# Edits to a minibinder against a Sporomusaceae acetyltransferase

The target is an acetyltransferase from Sporomusaceae, possibly a single domain of the full protein.

Target sequence: MRKLLILGAGGHAKVLLEAAEQMGLWSDFAFLDDVASGNVHGYPIVGSLKDAAALTARFHEAIVGIGNNQTRMFWHDFLLENQYNIPSVIHPSSVISPSALLGKGCAVFAQAVVNADAFIGDSVILNTACSVDHDCVIEAAVHIAPGARLAGGVCAAKEAWVGLNSCVNVGLKIGRQAVVGAGAVVIKNVEEKTTVVGVPAHPIKP

The starting binder is a helical protein of 79 residues: GDYDERLDAFKINWRRANRIRNPEYKRRARQIAVDFMYKIDRVDRDDDLSEREERRRRRRLTRDFEREMDRVIREAERQ

Computed backbone of the complex, before any changes:
């Protein structure tokens, strides 16, 4: 009987739970959260995030269900250090090429598409209806938001955020912790730790 | 920055690996690239390393990765 521990109890965690339920691989779920108490859709919140260190005997599998990229990466590494198996949660309606590589602890939501020879690192969120085309390289803890479109050969560096319904042209690089704003059309490389918005996308001041 | 350099090295060599025709060499080359990313991630997580030490280790890992990839590709071309 497989049980899945989900770190986080917010909106992302709810979507993650429902995707995991549809996979049909786990018989039970529990949540950890530093603020929320009670239940998430009938499953208990059994402690704070740090309590994961003491729960490996009860839950052999855990995944981070937190939307913030840096926080998600931190807790993903915490799970690795505490020797959890960290499965990816893959909505059955998504399409993942057999030649693509998918890391640990990813969330691949409904209607997401991953094409030929793409590399998807650990703890990546491929959100609802996004597409990652052939030969893309998506590093750890990147978030590809709903409806975002990455053309072939695009690279998204660690902890980048590619915003809702944005698009990124062929072969471009999105730097570490960069943010592509919702609806942006990216036609040039985006430098690390910058935010770009608009059509065509351009940097904005913080 | 040095993140861009390692990502460039990975991107170039991931594509090189995927072009290998022989399935066994393709699998080996892809694994070399995966191992490189894990090694980089481990350096990034190491709280005991100074910023200078991290940069030096990342550069060394990148050079080793490129050399190992070149070797596997040359070996694959002989098949």
């Amino acid at each position: 009987m497989r049980k899945l521990l989900i770190l986080g109890a917010g909106g992302h965690a709810k979507v993650l739970l429902e995707a995991a339920e549809q996979m049909g691989l786990w018989s039970d779920f529990a949540f950890l959260d530093d603020v929320a108490s009670g239940n998430v859709h009938g499953y208990p919140i059994v402690g704070s995030l740090k309590d994961a260190a003491a729960l490996t005997a009860r839950f052999h599998e855990a995944i981070v269900g937190i939307g913030n990229n840096q926080t998600r990466m931190f807790w993903h590494d915490f799970l690795l250090e505490n020797q959890y198996n960290i499965p990816s949660v893959i909505h059955p309606s998504s399409v993942i090429s057999p030649s693509a590589l998918l890391g640990k602890g990813c969330a691949v939501f409904a209607q997401a598409v991953v094409n030929a020879d793409a590399f998807i690192g650990d703890s990546v969120i491929l959100n609802t209806a996004c597409s990652v085309d052939h030969d893309c390289v998506i590093e750890a803890a990147v978030h590809i938001a709903p409806g975002a479109r990455l053309a072939g050969g695009v690279c998204a560096a660690k902890e980048a955020w590619v915003g809702l319904n944005s698009c990124v042209n062929v072969g471009l690089k999105i730097g570490r912790q960069a943010v592509v704003g919702a609806g942006a059309v990216v036609i040039k490389n985006v430098e690390e730790k910058t935010t770009v918005v608009g059509v065509p996308a351009h940097p904005i001041k913080p | 920055g040095d993140y861009d350099e390692r990502l460039d090295a990975f991107k170039i060599n991931w594509r090189r690996a995927n072009r290998i025709r022989n399935p066994e060499y393709k699998r080996r080359a892809r694994q070399i690239a995966v191992d490189f990313m894990y090694k980089i991630d481990r350096v990034d997580r190491d709280d005991d390393l100074s910023e200078r030490e991290e940069r030096r280790r990342r550069r060394r890992l990148t050079r080793d990765f490129e050399r190992e990839m070149d070797r596997v590709i040359r070996e694959a071309e002989r098949q």

The site consists mostly of target loops. Nonpolar L101, F119, V137, C155 and A157 lie among acidic D117, D135 and E139 and basic K158, K173 and R176. The binder meets this surface with its first two helices. All structures and outcomes here are computational predictions of the interface, not measurements.

Each design is made from and compared with the current lead, initially the starting binder. Edited positions always belong to the binder.

Design 1. W14V+N18T changes two residues in helix 1. W14 rests against target L101 and F119 and hydrogen-bonds to the D117 backbone, while N18 touches D117. For binding to the target, the pair is predicted to be detrimental, and it is dropped. V14 keeps both nonpolar contacts but cannot make the hydrogen bond. T18 meets target S99 and L101 and bonds to D117. The binder also repositions, losing the salt bridge from its D8 to target K173. Shortening residue 14 may contribute, but the two edits cannot be separated.

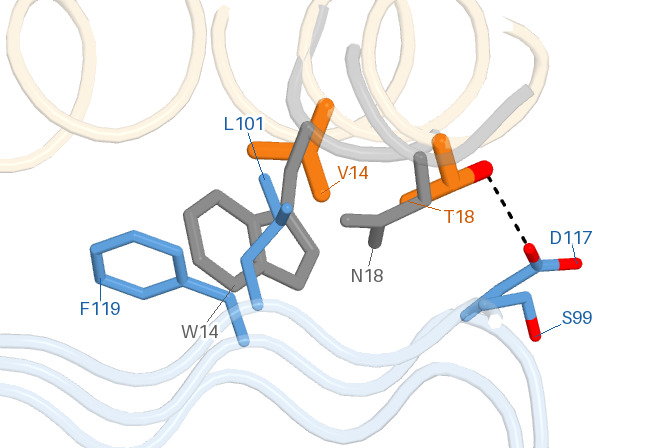
W14V+N18T near target S99, L101, D117 and F119, with the old binder laid onto the new pose, old side chains in gray, new ones in orange and target residues in blue. Each close-up shows one of several predicted models, with close polar atoms joined by dashes; a bond that most other predictions lack is treated as absent in the text.

Design 2. W14R alone replaces the same tryptophan, which touches target L101, F119 and the D117 backbone. In this mutant, predicted binding is roughly preserved, and the lead is unchanged. R14 gives up F119 but keeps L101 and the D117 bond, adding a bond to the target C136 backbone and a salt bridge with D135. The binder settles differently, and its R6 and D8 lose their salt bridges. Gains and losses probably offset each other, with a long hydrogen-bond donor able to stand in for the ring.

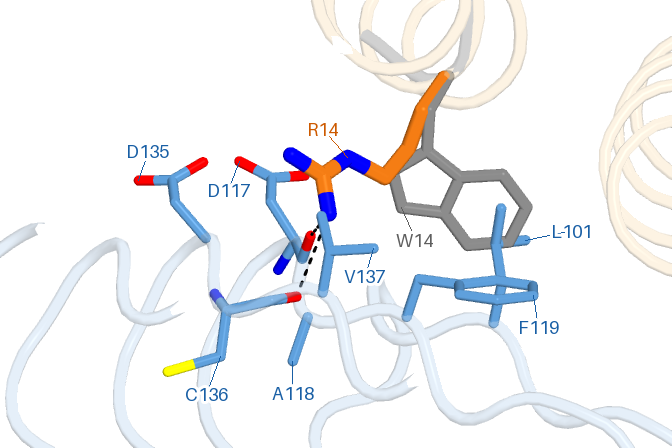
W14R among target L101, D117, F119, D135 and C136, with the old binder laid onto the new pose.

Design 3. L7F enlarges a helix 1 leucine that lies against target E139, C155 and A157. On this prediction, L7F would make binding stronger, and the design becomes the current lead. F7 keeps those contacts and also reaches V137. Elsewhere, binder D4 meets target K173, and binder R15 pairs with D135. The ring plausibly covers this largely nonpolar patch more fully than leucine does.

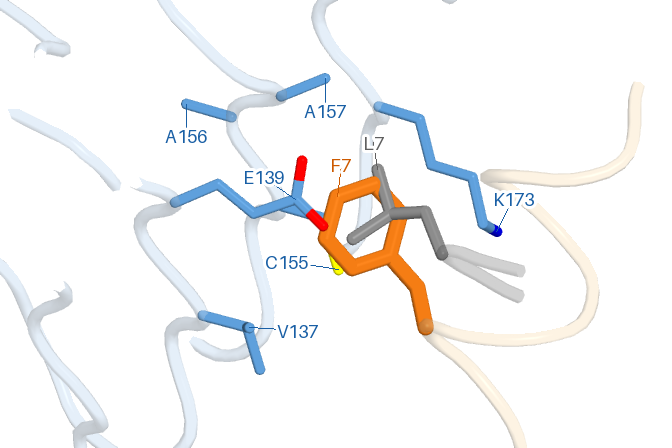
L7F beside target V137, E139, C155 and A157.

Design 4. D4N+F7N puts amides in place of D4, which touches target K173, and F7, which covers V137, E139, C155 and A157. The predicted consequence is greatly weakened binding, so neither edit is kept. N4 has no lasting partner, N7 makes only a hydrogen bond to E139, and the binder moves on the target. Uncovering the nonpolar patch is a likely cause, although removing a negative charge near K173 may also matter.

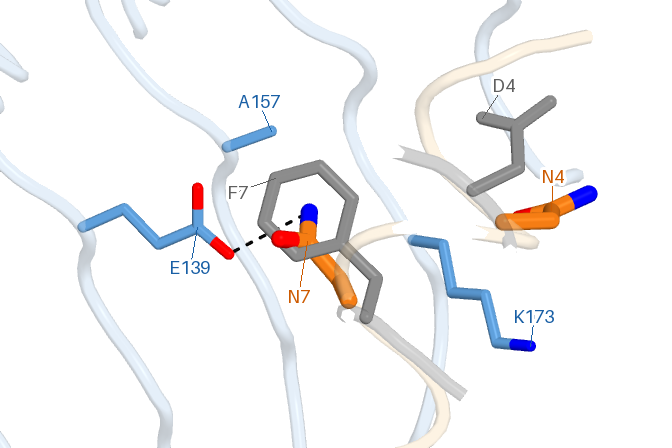
D4N+F7N near target E139, A157 and K173, with the old binder laid onto the new pose.

Design 5. M37D alters a helix 2 methionine that leans on target F119 and E139. The main finding is that it severely weakens the modelled interaction, and it is discarded. D37 loses the F119 contact and sits close to E139, which carries the same charge. Lost nonpolar contact and repulsion probably act together, and salt bridges gained from binder K26 and R30 to target D117 do not compensate.

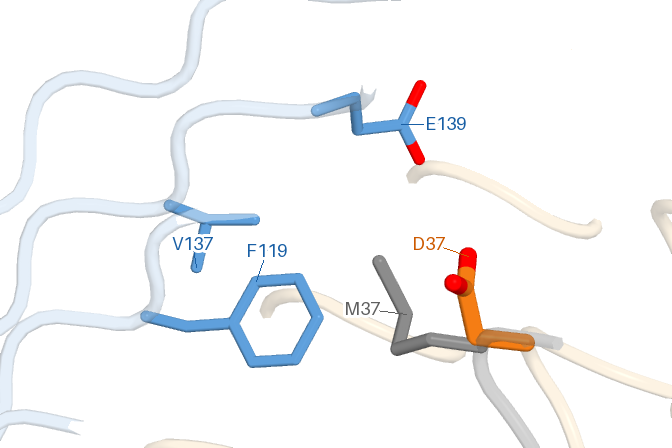
M37D beside target F119, V137 and E139.

Design 6. Y3V+R6N changes the beginning of helix 1, where Y3 only grazes target K173 and V190 and R6 forms a salt bridge with E139. This variant's computed binding is far weaker than that of the current lead, which stays in place. V3 just brushes target R176, and N6 holds no consistent contact. Because Y3 was making so little contact, the lost salt bridge is the more likely cause, but neither edit is tested alone.

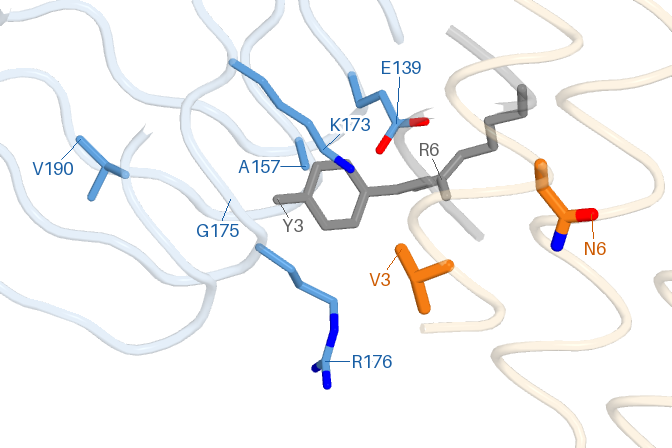
Y3V+R6N near target E139, K173, R176 and V190.

Design 7. R30L replaces a helix 2 arginine that hydrogen-bonds to the backbone of target S99. For predicted binding, the edit is strongly detrimental, and R30 is retained. L30 finds no stable partner. Binder N18 also loses its bond to target D117, and binder V34 leaves L101. The arginine appears to secure this end of the interface with a reach and a hydrogen bond that leucine cannot supply.

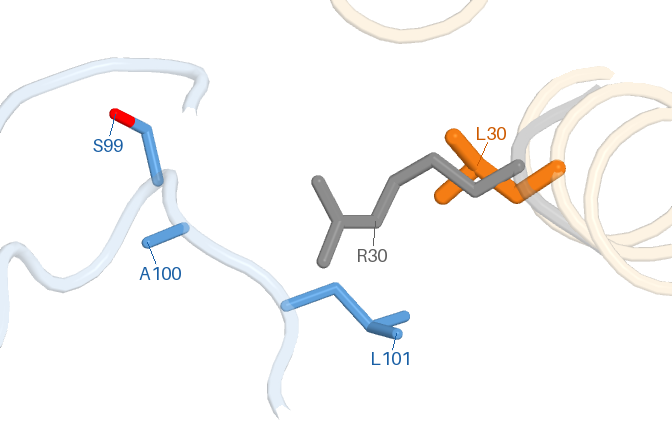
R30L beside target S99, A100 and L101.

Design 8. R15L removes the helix 1 arginine that forms a salt bridge with target D135. The mutant's expected binding is about the same, and the edit is not carried forward. L15 still touches D135, without the charge pairing, while nearby contacts rearrange. The salt bridge therefore seems dispensable, perhaps because water competes well for both charges.

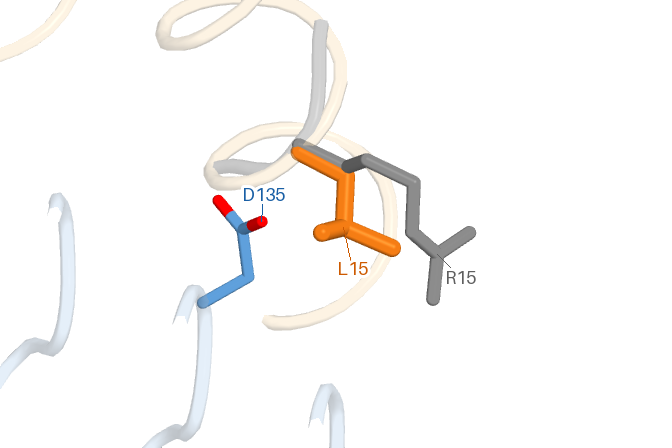
R15L beside target D135, with the old binder laid onto the new pose.

Design 9. F7W enlarges the ring that covers target V137, E139, C155 and A157. On this prediction, F7W would make binding weaker, so F7 stays. W7 keeps all these contacts and adds A156, but binder D4 loses touch with target K173, and binder W14 no longer rests against D117. The larger ring may disturb the seating of helix 1 despite touching more of the target.

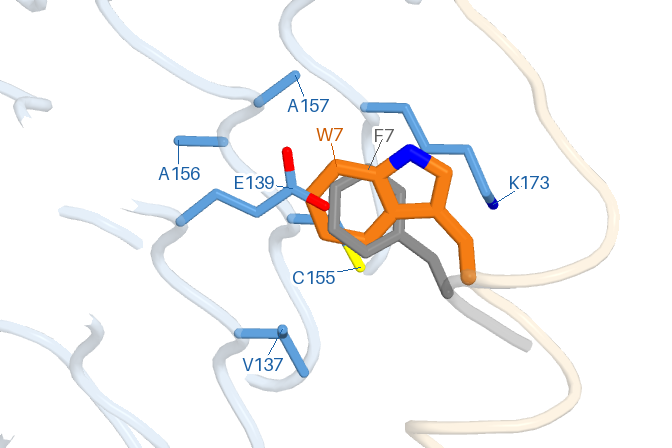
W7 and the F7 it replaces, against target V137, E139, C155, A156 and A157.

Design 10. F10L+R15E changes F10, which contacts target F119 and V137, and reverses the charge of R15, the partner of target D135. The computed consequence is strengthened binding, and both edits enter the current lead. L10 keeps only V137, and E15 makes marginal contact with D135 and G153. Binder F7 moves off V137 and E139 and onto target I174, while binder W14 gains V137. The edited residues' own contacts do not explain the gain. Helix 1 may simply sit better, and this comparison cannot assign the effect to either edit.

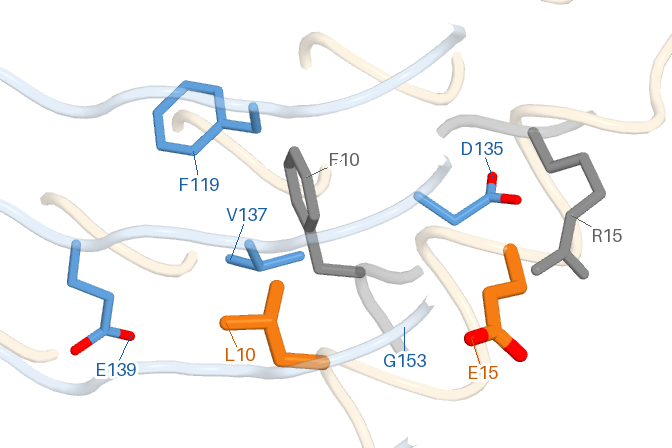
F10L+R15E near target F119, D135, V137 and G153.

Design 11. D41K reverses the charge of a helix 2 aspartate that lies against target K158 and forms a salt bridge with it. The edit weakens the predicted interaction and is set aside. K41 pairs with target D77 instead. The new salt bridge is apparently a poor substitute, possibly because it brings another positive charge into the neighborhood of K158.

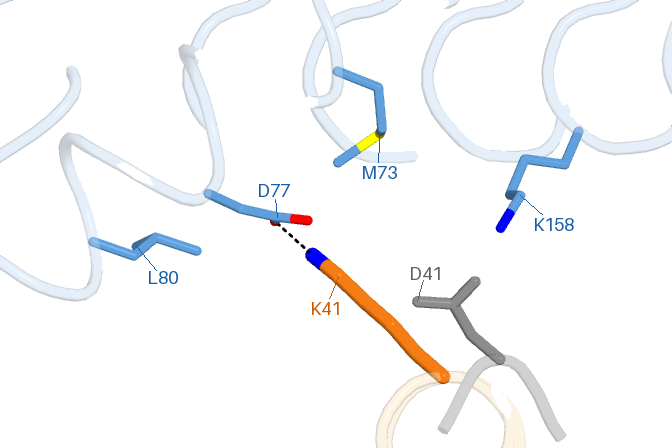
D41K with target D77, L80 and K158.

Design 12. E15R restores arginine where E15 lightly touches target D135 and G153, leaving L10 in place. This variant's modelled binding is weaker than that of the current lead, so E15 remains. R15 makes no persistent contact and does not recover its salt bridge. Binder F7 loses target I174, and binder D41 no longer rests against K158. Glutamate thus does better than arginine alongside L10, although its direct contacts do not show why.

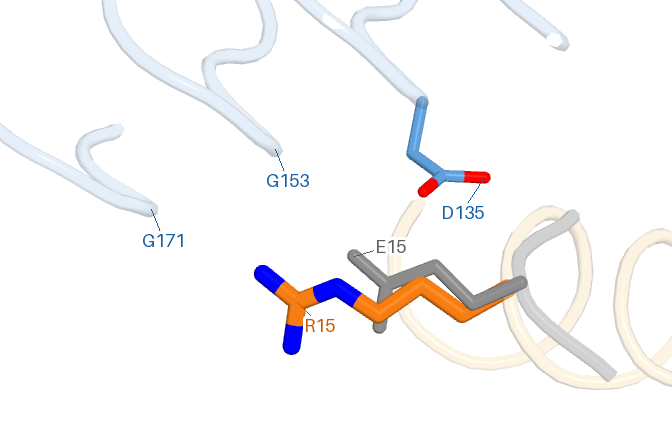
E15R near target D135, G153 and G171.

Design 13. F7I puts a branched aliphatic side chain in place of the ring, which now touches target C155, A157, K173 and I174. For binding to the target, F7I is predicted to be beneficial, and it joins the current lead. I7 keeps all but I174. Binder D8 now lies against target K173, and binder K11 hydrogen-bonds to the G171 backbone. A compact side chain may cover the patch while letting its neighbors approach. Phenylalanine outperformed leucine before positions 10 and 15 changed, so the preference probably depends on shape and surroundings as well as size.

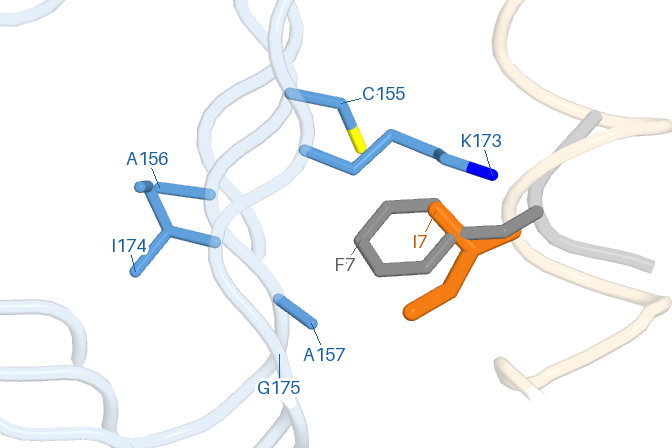
F7I against target C155, A157, K173 and I174.

Design 14. Y3E+E15Q replaces Y3, which by now has no regular target contact, and neutralizes E15, which skims target D135 and G153. In this mutant, predicted binding is enhanced, and it becomes the current lead. Q15 makes the same faint contacts, and E3 lies near the like-charged target E192. No new attractive contact accounts for the result. Removing a negative charge near D135 could help, but neither edit is isolated.

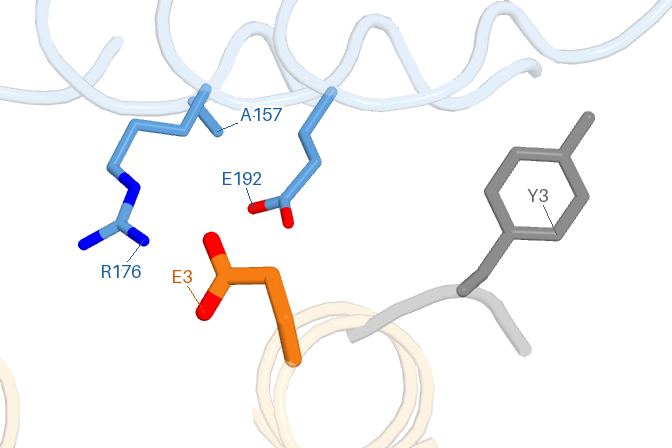
Y3E near target A157, R176 and E192, with the old binder laid onto the new pose.

Design 15. Y38N shortens a helix 2 tyrosine that touches and hydrogen-bonds to target D122. On this prediction, binding would be little different, and the lead keeps Y38. N38 does not engage the target in any sustained way. The D122 contact therefore appears to contribute little.

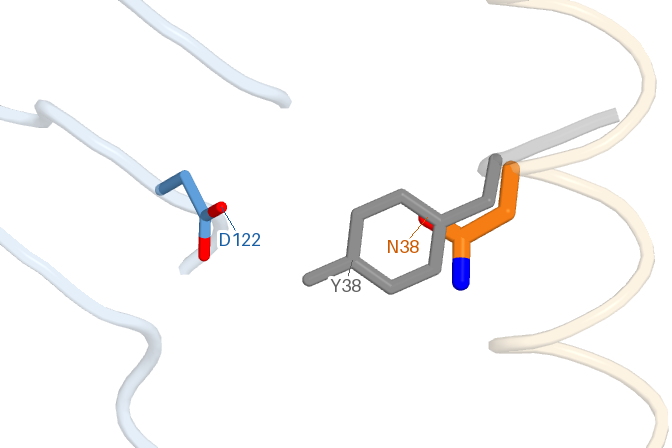
Y38N beside target D122.

Design 16. D4S+I7E changes D4, which forms a salt bridge with target K173, and I7, which covers C155, A157 and K173. The expected consequence is weakened binding, and the pair is not adopted. S4 hydrogen-bonds to K173. E7 forms a salt bridge with K173 and still touches A157, but it loses C155 and approaches the negative E192. A charge probably suits this patch poorly, in line with design 4, though both designs also alter D4.

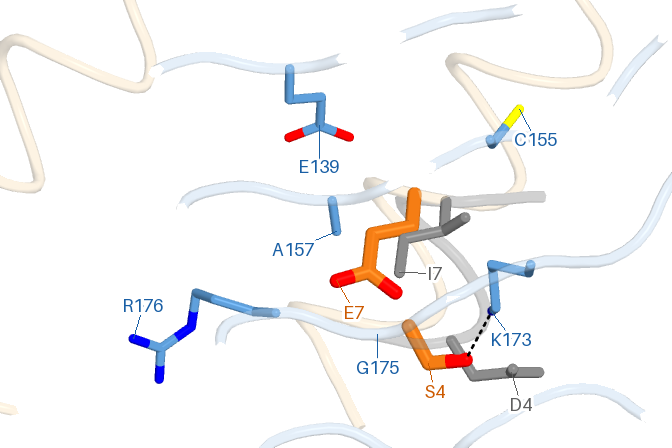
D4S+I7E near target E139, C155, A157 and K173.

The best design overall is design 14, which carries Y3E+L7I+F10L+R15Q relative to the start. Its predicted binding is far stronger than that of the starting binder, and its interface is modelled with confidence.

Final sequence: GDEDERIDALKINWQRANRIRNPEYKRRARQIAVDFMYKIDRVDRDDDLSEREERRRRRRLTRDFEREMDRVIREAERQ

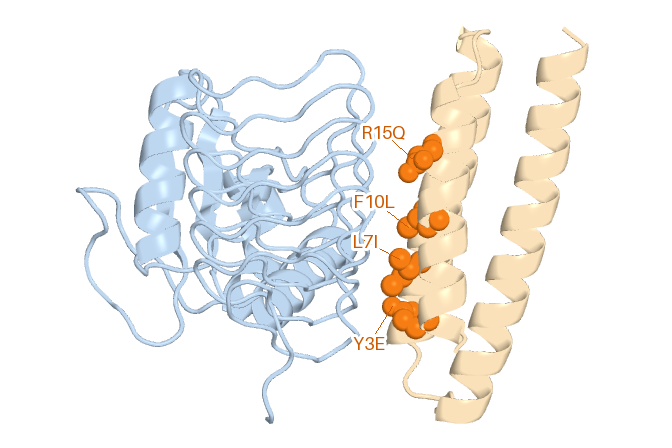
The whole final complex, with the target in pale blue, the binder in pale orange and the side chains that differ from the start as orange spheres.

Against this target, the predictions favor nonpolar contact at two binder positions. Position 7 needs a medium-sized hydrophobic side chain over target C155 and A157, with isoleucine the best choice in the final context. Tryptophan is disfavored there, and asparagine and glutamate also fare poorly in paired edits. Position 37 favors methionine over aspartate against target F119. Nearby, leucine at position 10 covers V137, and position 14 accepts tryptophan or arginine, both long donors to the D117 backbone.

Among the polar contacts, the predictions favor arginine at binder position 30 for the target S99 backbone and aspartate at 41 for K158. Paired edits less directly support keeping R6 opposite target E139 and D4 opposite K173. Positions 15 and 38 can give up their polar contacts at little predicted cost, and the best design has E3 and Q15, neither of which makes a close attractive contact. The changes to avoid are crowding or uncovering the C155 and A157 patch, placing an acid at 37 beside E139, removing R30 and reversing the charge that faces K158.